Side-chain recognition between a minibinder and a tautomerase family protein

The starting design is a 90-residue minibinder with one strand and three helices. Its strand pairs with target strands on both sides, while its helices cover neighboring, largely hydrophobic surfaces. The target is a tautomerase family protein from Bacteroidota, possibly a single domain of it. Every structure and binding outcome described here is computed rather than measured.

Target: MVEELTTIALKIEGLPDTDFVRSTAWTYIHEYEAENVFKGGRPQNANGITVEISVFKGGLDFDRKGKLIESFTHVIQKNTQNRMPIYILIKEFETEDWGVLGKRITLDELFNPTHTKPI

Starting design: NKVRVIEVDWFLASMFAESLRAIEAIRKAPTGKKRMKRALRKFLKELFELSKEVIEAEFADSGDKEKEEQLIREARELIEELLRELDAID

Structure prediction before any mutation:
Amino acid sequence: MVEELTTIALKIEGLPDTDFVRSTAWTYIHEYEAENVFKGGRPQNANGITVEISVFKGGLDFDRKGKLIESFTHVIQKNTQNRMPIYILIKEFETEDWGVLGKRITLDELFNPTHTKPI
Amino acid sequence: NKVRVIEVDWFLASMFAESLRAIEAIRKAPTGKKRMKRALRKFLKELFELSKEVIEAEFADSGDKEKEEQLIREARELIEELLRELDAID
Repeated sequence: MVEELTTIALKIEGLPDTDFVRSTAWTYIHEYEAENVFKGGRPQNANGITVEISVFKGGLDFDRKGKLIESFTHVIQKNTQNRMPIYILIKEFETEDWGVLGKRITLDELFNPTHTKPI
Repeated sequence: NKVRVIEVDWFLASMFAESLRAIEAIRKAPTGKKRMKRALRKFLKELFELSKEVIEAEFADSGDKEKEEQLIREARELIEELLRELDAID
């Protein structure tokens, strides 16, 4: 399942399917027992899957987001035996809010005049 | 019954995707292409150096020098391809 989700995502983003590119796409699975999940403040009685996709703004347009939601839903349905709610949430971040090894890199200057950008 | 949350972290991959979208936007830009190309070229170089640092940190004590070198080579090849596409714009 996770490998198929990664493959579909690379296609939608237009990225080459190399070991490097795959290494940049991390996936975590969190499983919760039914007694630890609450719906309207009550324990959940049915299965459910939520996918939270964290990306930077600018990589996905409206149409790519739609394809991502549809394709992820299809892959999950194919890999599950029970019908269940499937939620896809795309979370977009600014590059200034992501640090790696104590660094940030940004693309803001590409489309914003420097005199209008906070310094 | 189980409930699952699948967390997909594409921050680094998303920067490469953003670069692809930026190249598309520059091709269509009516003016300012030279400035935009210069800015994206600088970003792509920084993105390669960041990618290399991440790989080196991940493999620092692994002993798998061949895999480390492969990943750095693939990152370089991707950046060089993006730079070629960028430089080909008019």

Binder residues 2–9 run between target residues 26–32 and 48–54. The first helix lies along the target's Phe56 and Trp98, the second crosses its Ile105 and Leu107, and the third meets its Asp19 and Phe20. Each mutation is made in the binder and compared with the parent sequence, the best design up to that point.

1. Phe11→Met. The phenylalanine, in the first helix, rests against the target's Ser54, Phe56, Phe93 and Trp98. The mutation is predicted to be tolerated. Methionine keeps these partners and adds target Val55, suggesting that a flexible nonpolar chain can stand in for the ring.

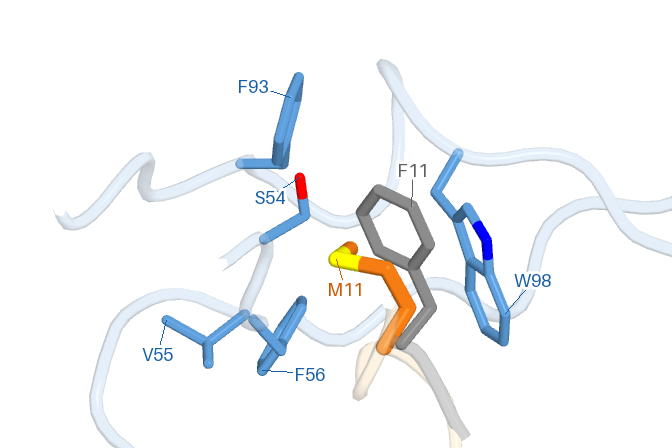
Phe11→Met beside target Ser54, Val55, Phe56, Phe93 and Trp98, with the old side chain gray, the new one orange and target residues blue. Only one of the repeated predictions is pictured each time, with dashes for its possible hydrogen bonds; the text follows the consensus of the predictions, so the two can differ.

2. Lys2→His. This strand lysine forms a salt bridge with target Glu31 and a backbone hydrogen bond to target Asn47. The mutant ranks about level with the parent sequence. Histidine keeps only the backbone bond, so the charge pair probably contributes little.

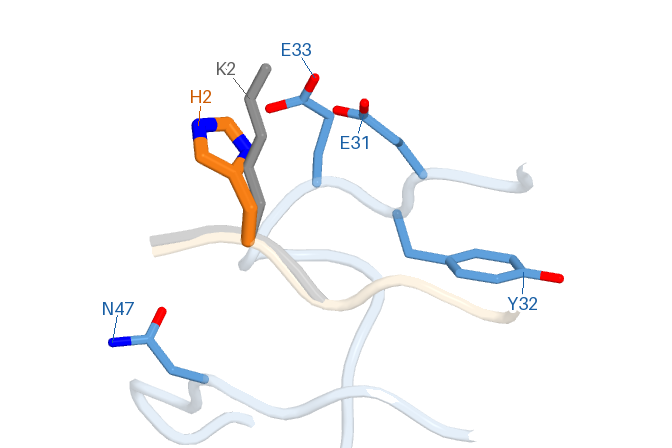
Lys2→His near target Glu31 and Asn47.

3. Asp9→Tyr. At the strand's end, the aspartate bonds through its backbone to target Trp26. The calculation registers no real change. Tyrosine preserves that bond and lies against target Tyr28 and Ser54, but binder Glu7 loses its contact with Tyr28, perhaps offsetting the addition.

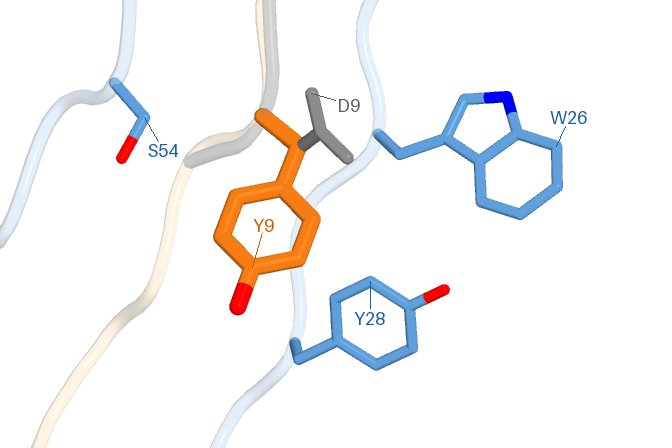
Asp9→Tyr with target Trp26, Tyr28 and Ser54.

4. Glu7→Arg. The glutamate pairs with the backbone of target Tyr28, touches its side chain and hydrogen-bonds to target His30. Reversing the charge is predicted to be neutral. Arginine lies along both residues without the His30 bond, and the surviving backbone pairing appears to matter more than charge.

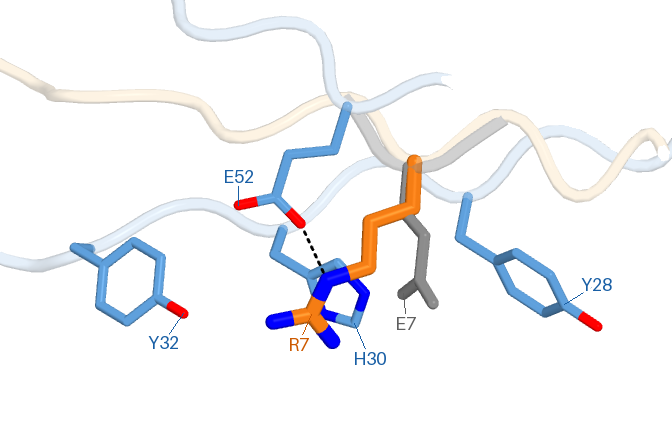
Glu7→Arg beside target Tyr28 and His30.

5. Leu40→Met. This second-helix leucine only grazes target Leu107 and Leu110. The mutant scores about the same as the parent sequence. Methionine reaches both leucines more fully, but the closer fit brings no computed benefit.

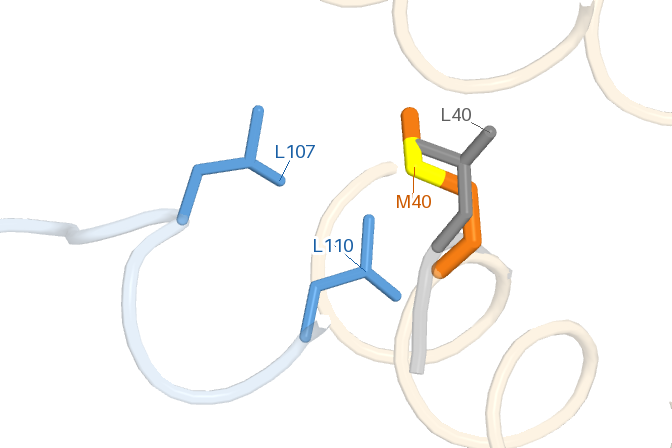
Leu40→Met facing target Leu107 and Leu110.

6. Leu50→Ala. Further along that helix, the leucine contacts target Val100 and Ile105. Shortening it is predicted to be tolerated. Alanine still meets Ile105, and the lost contact with Val100 seems dispensable.

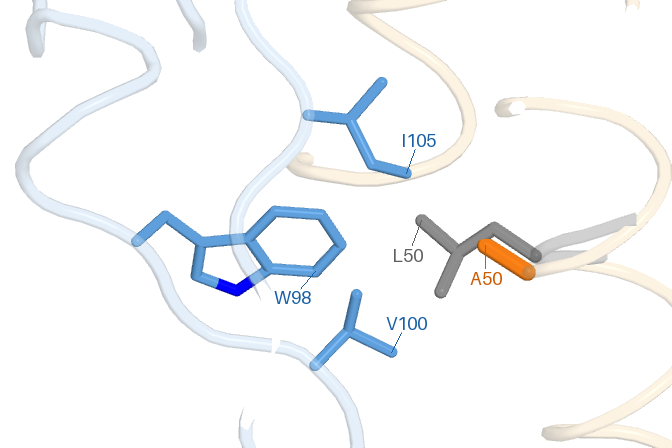
Leu50→Ala near target Val100 and Ile105.

7. Leu71→Ala. The leucine projects from the third helix onto target Asp19 and Phe20. The result is a predicted loss. Alanine hardly reaches Phe20, and binder Lys67 and Gln70 lose their salt bridge and hydrogen bond to Asp19. Leucine probably both covers the aromatic ring and holds the helix where those polar bonds can form.

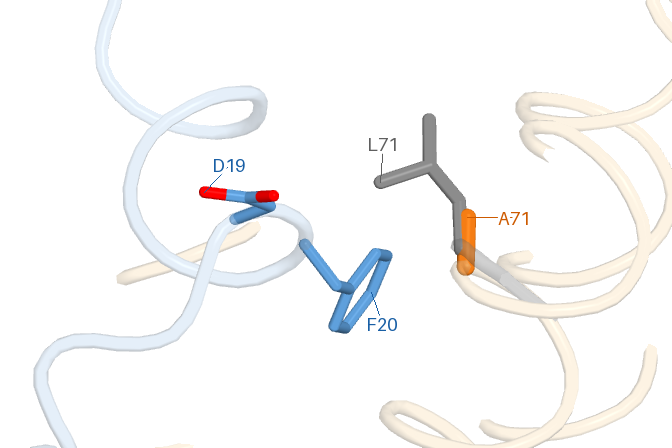
Leu71→Ala opposite target Asp19 and Phe20.

8. Met36→Phe. Early in the second helix, the methionine touches target Leu110 and Phe111. The calculation favors neither version. Phenylalanine retains only Phe111, which suggests that this patch accepts differently shaped hydrophobic groups.

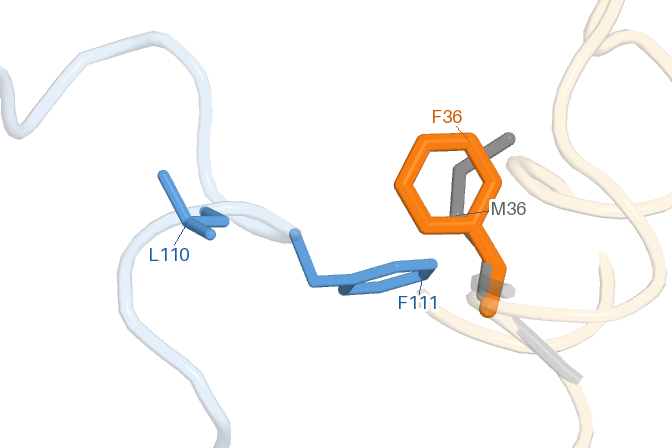
Met36→Phe beside target Leu110 and Phe111.

9. Glu74→Trp. This third-helix glutamate hydrogen-bonds to the backbone of target Asp19 and Phe20, although it lies near the like charge of Asp19. The mutation is predicted to be severely damaging. Tryptophan rests against target Thr18 and Phe20 but forfeits the hydrogen bonds. A carboxylate is well suited to accepting bonds from backbone amides, and that anchoring likely outweighs the repulsion, though the indole's bulk may also do harm.

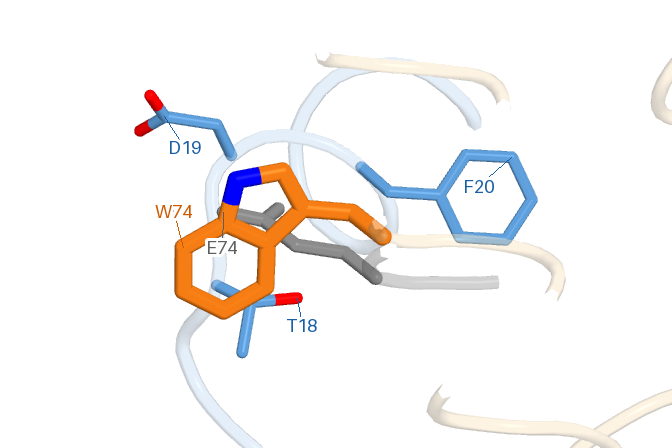
Glu74→Trp with target Thr18, Asp19 and Phe20.

10. Val3→Asn. The strand valine pairs with the backbone of target Tyr32 and touches target Val37. The ranking is essentially unchanged. Asparagine keeps both interactions, contacts target Asn47 and hydrogen-bonds to the target backbone at Ala46 and Gly48. These bonds may merely repay the cost of taking an amide out of water.

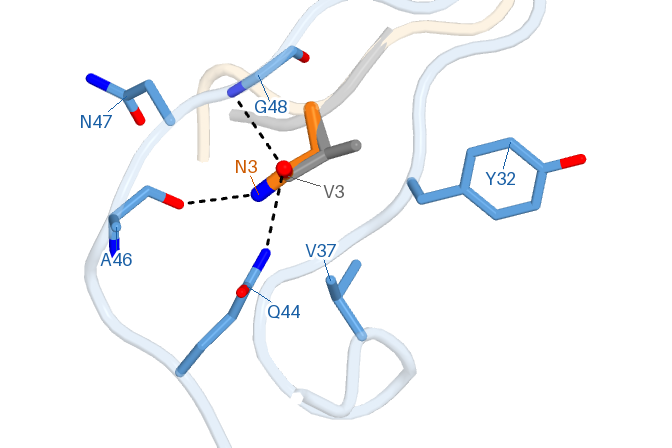
Val3→Asn among target Tyr32, Val37, Ala46, Asn47 and Gly48.

11. Phe11→Gln. The parent sequence still has phenylalanine here, against target Ser54, Phe56, Phe93 and Trp98. The polar replacement scores on a par with it. Glutamine keeps only Trp98 and gains a backbone hydrogen bond to target Thr24. Together with the methionine mutant, this implies that the site needs no ring, despite its aromatic surroundings.

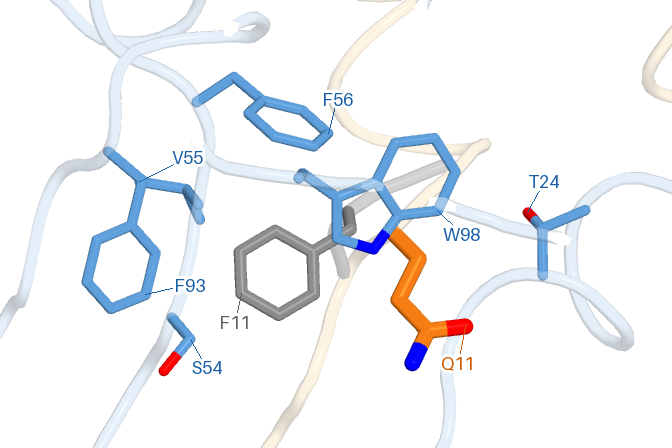
Phe11→Gln near target Thr24, Phe56, Phe93 and Trp98.

12. Ala13→Met. This small first-helix residue touches only target Thr24. Neither gain nor loss is predicted. Methionine extends to target Ala9, Leu10, Leu15, Val21 and Ala25 as well, while the binder gains some contacts elsewhere and loses others. The contacts do not explain why filling this space brings no advantage.

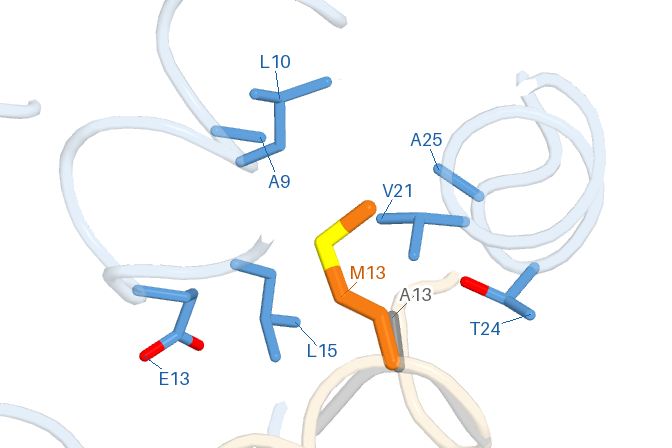
Ala13→Met among target Ala9, Leu10, Leu15, Val21, Thr24 and Ala25.

13. Ile6→Pro. In mid-strand, the isoleucine contacts target Ile49 and Val51 and pairs with the backbone of target Thr50 and Glu52. The mutant ranks lower than the parent sequence. Proline keeps the nonpolar contacts and adds target Ile29, but it has no amide hydrogen, and the Thr50 bond disappears. Binder Arg4 also loses its backbone bonds to target Gly48 and Thr50, so frayed strand pairing is the likely cause.

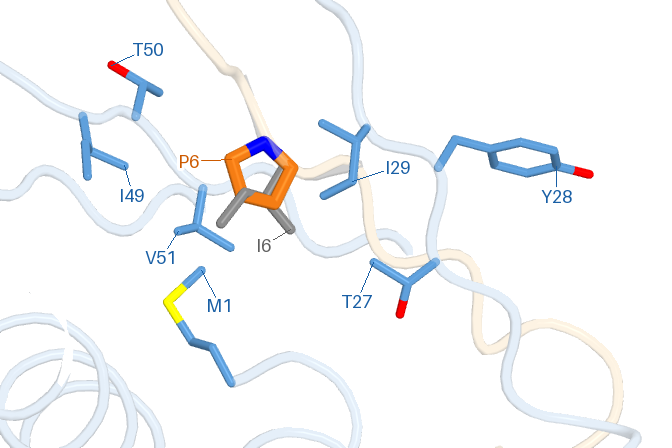
Ile6→Pro beside target Ile29, Ile49, Thr50 and Val51.

14. Leu12→Trp. This first-helix leucine lies against target Thr24 and Trp98. The larger residue is predicted to be tolerated. It keeps both partners and reaches target Phe20, while binder Trp10 and Ser14 lose contact with target Phe72 and Phe56, respectively. The changes may roughly cancel.

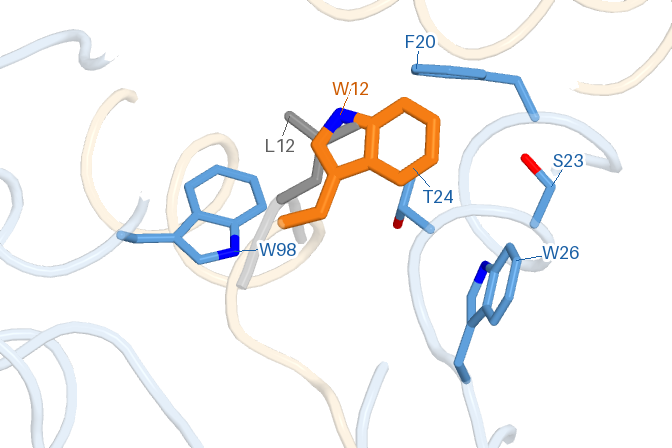
Leu12→Trp with target Phe20, Thr24 and Trp98.

15. Glu18→Gly. From the first helix, the glutamate touches target Gly58 and Leu107. Removing its side chain leaves the ranking much as it was. Glycine has only marginal contact with target Gly58 and Gly59, so the glutamate apparently offers little net benefit.

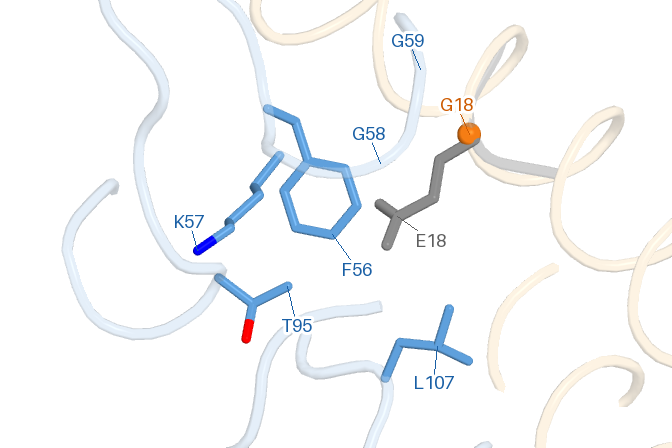
Glu18→Gly near target Gly58, Gly59 and Leu107.

16. Trp10→Met. In the loop between strand and first helix, the tryptophan sits among target Ala9, Ala25, Ile53, Val55, Leu68 and Phe72, with a backbone bond to target Ser54. The mutation gives a predicted gain, and the mutant becomes the parent sequence. In this model methionine retains just the Ala9 contact and the backbone bond. Contacts alone do not account for the gain, but a slimmer, flexible chain may relieve crowding by the rigid indole.

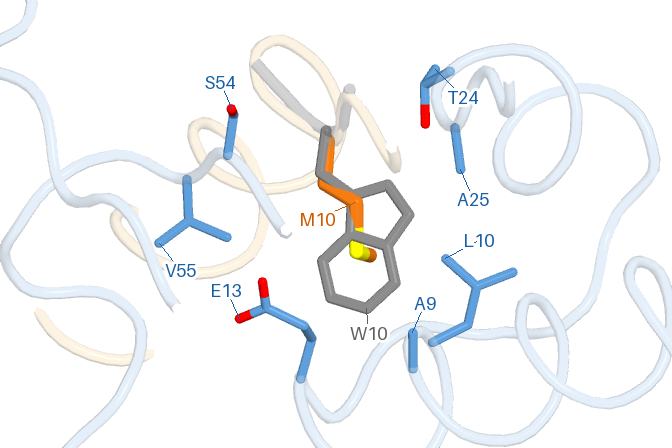
Trp10→Met with target Ala9, Ala25, Ser54 and Val55.

17. Val8→Ile. The strand valine touches target Ile53 and pairs with the backbone of target Glu52 and Ser54. This mutant scores about level with the Met10 parent sequence. Isoleucine keeps those interactions and also reaches target Leu5, Val51 and Phe72. Both side chains are β-branched and suit a strand, and valine seems already large enough.

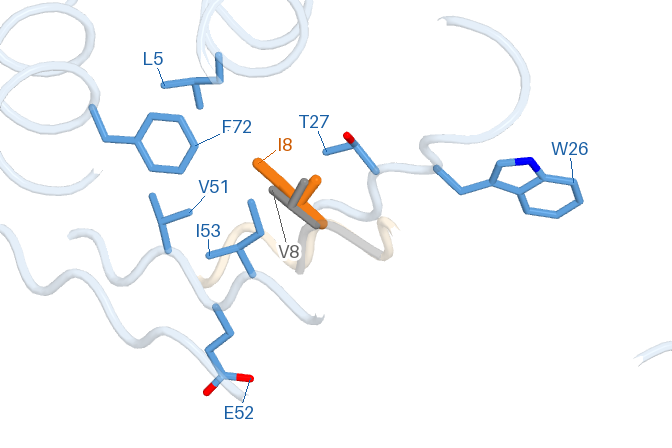
Val8→Ile among target Leu5, Val51, Ile53 and Phe72.

18. Glu18→Leu. The glutamate, retained in the Met10 parent sequence, contacts target Gly58 and Leu107. Leucine is favored by the calculation and is carried forward. It keeps Gly58 and trades Leu107 for target Phe56. Since glycine made no difference in the earlier parent sequence, removing the charge is probably not enough. The benefit more likely comes from a nonpolar chain against the aromatic ring, perhaps helped by leucine's preference for helices.

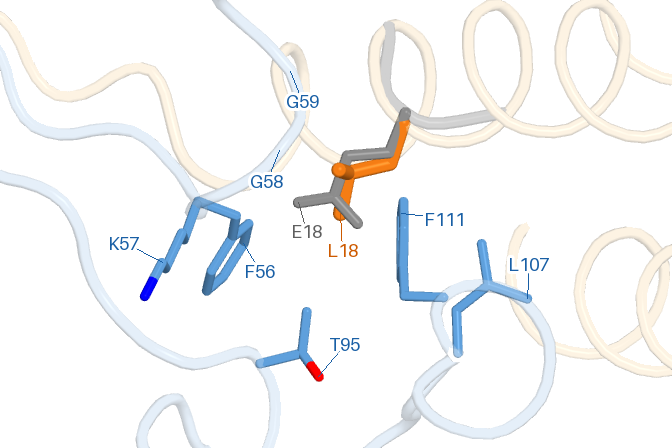
Glu18→Leu beside target Phe56, Gly58 and Leu107.

The best design overall carries Trp10→Met + Glu18→Leu. It ranks far higher than the starting design, and its interface is predicted with confidence. In this model, binder Met10 touches target Ala25, Ile53 and Val55 as well as Ala9.

Final design: NKVRVIEVDMFLASMFALSLRAIEAIRKAPTGKKRMKRALRKFLKELFELSKEVIEAEFADSGDKEKEEQLIREARELIEELLRELDAID

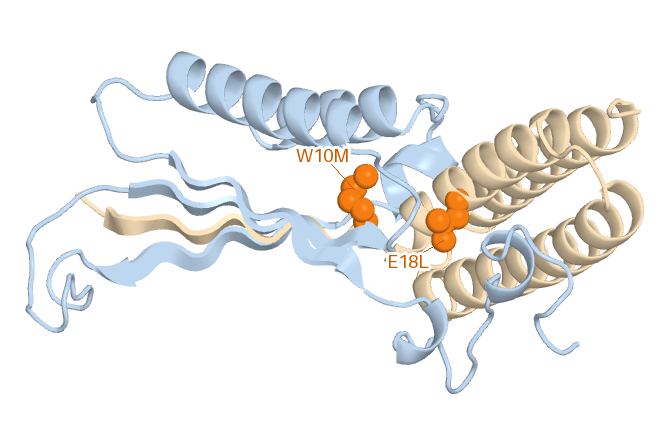
The whole final complex, with the target pale blue, the binder pale orange and the side chains that differ from the start as orange spheres.

For this target, the predictions favor a binder strand with unbroken backbone pairing on both sides. Its side chains can vary at positions 2, 3, 7, 8 and 9, but proline at position 6 is disfavored. At the target's Asp19 and Phe20, they favor a substantial nonpolar side chain such as Leu71 together with a hydrogen-bond acceptor such as Glu74. Shrinking the former to alanine is best avoided, and replacing the latter with tryptophan even more so.

Near the start of the first helix, the calculation prefers flexible methionine to tryptophan at binder position 10, and within that helix it prefers leucine at position 18, against target Phe56. Binder positions 11, 12, 13, 36, 40 and 50 accept the substitutions tried without a predicted gain, so added bulk or extra contact is not in itself favored.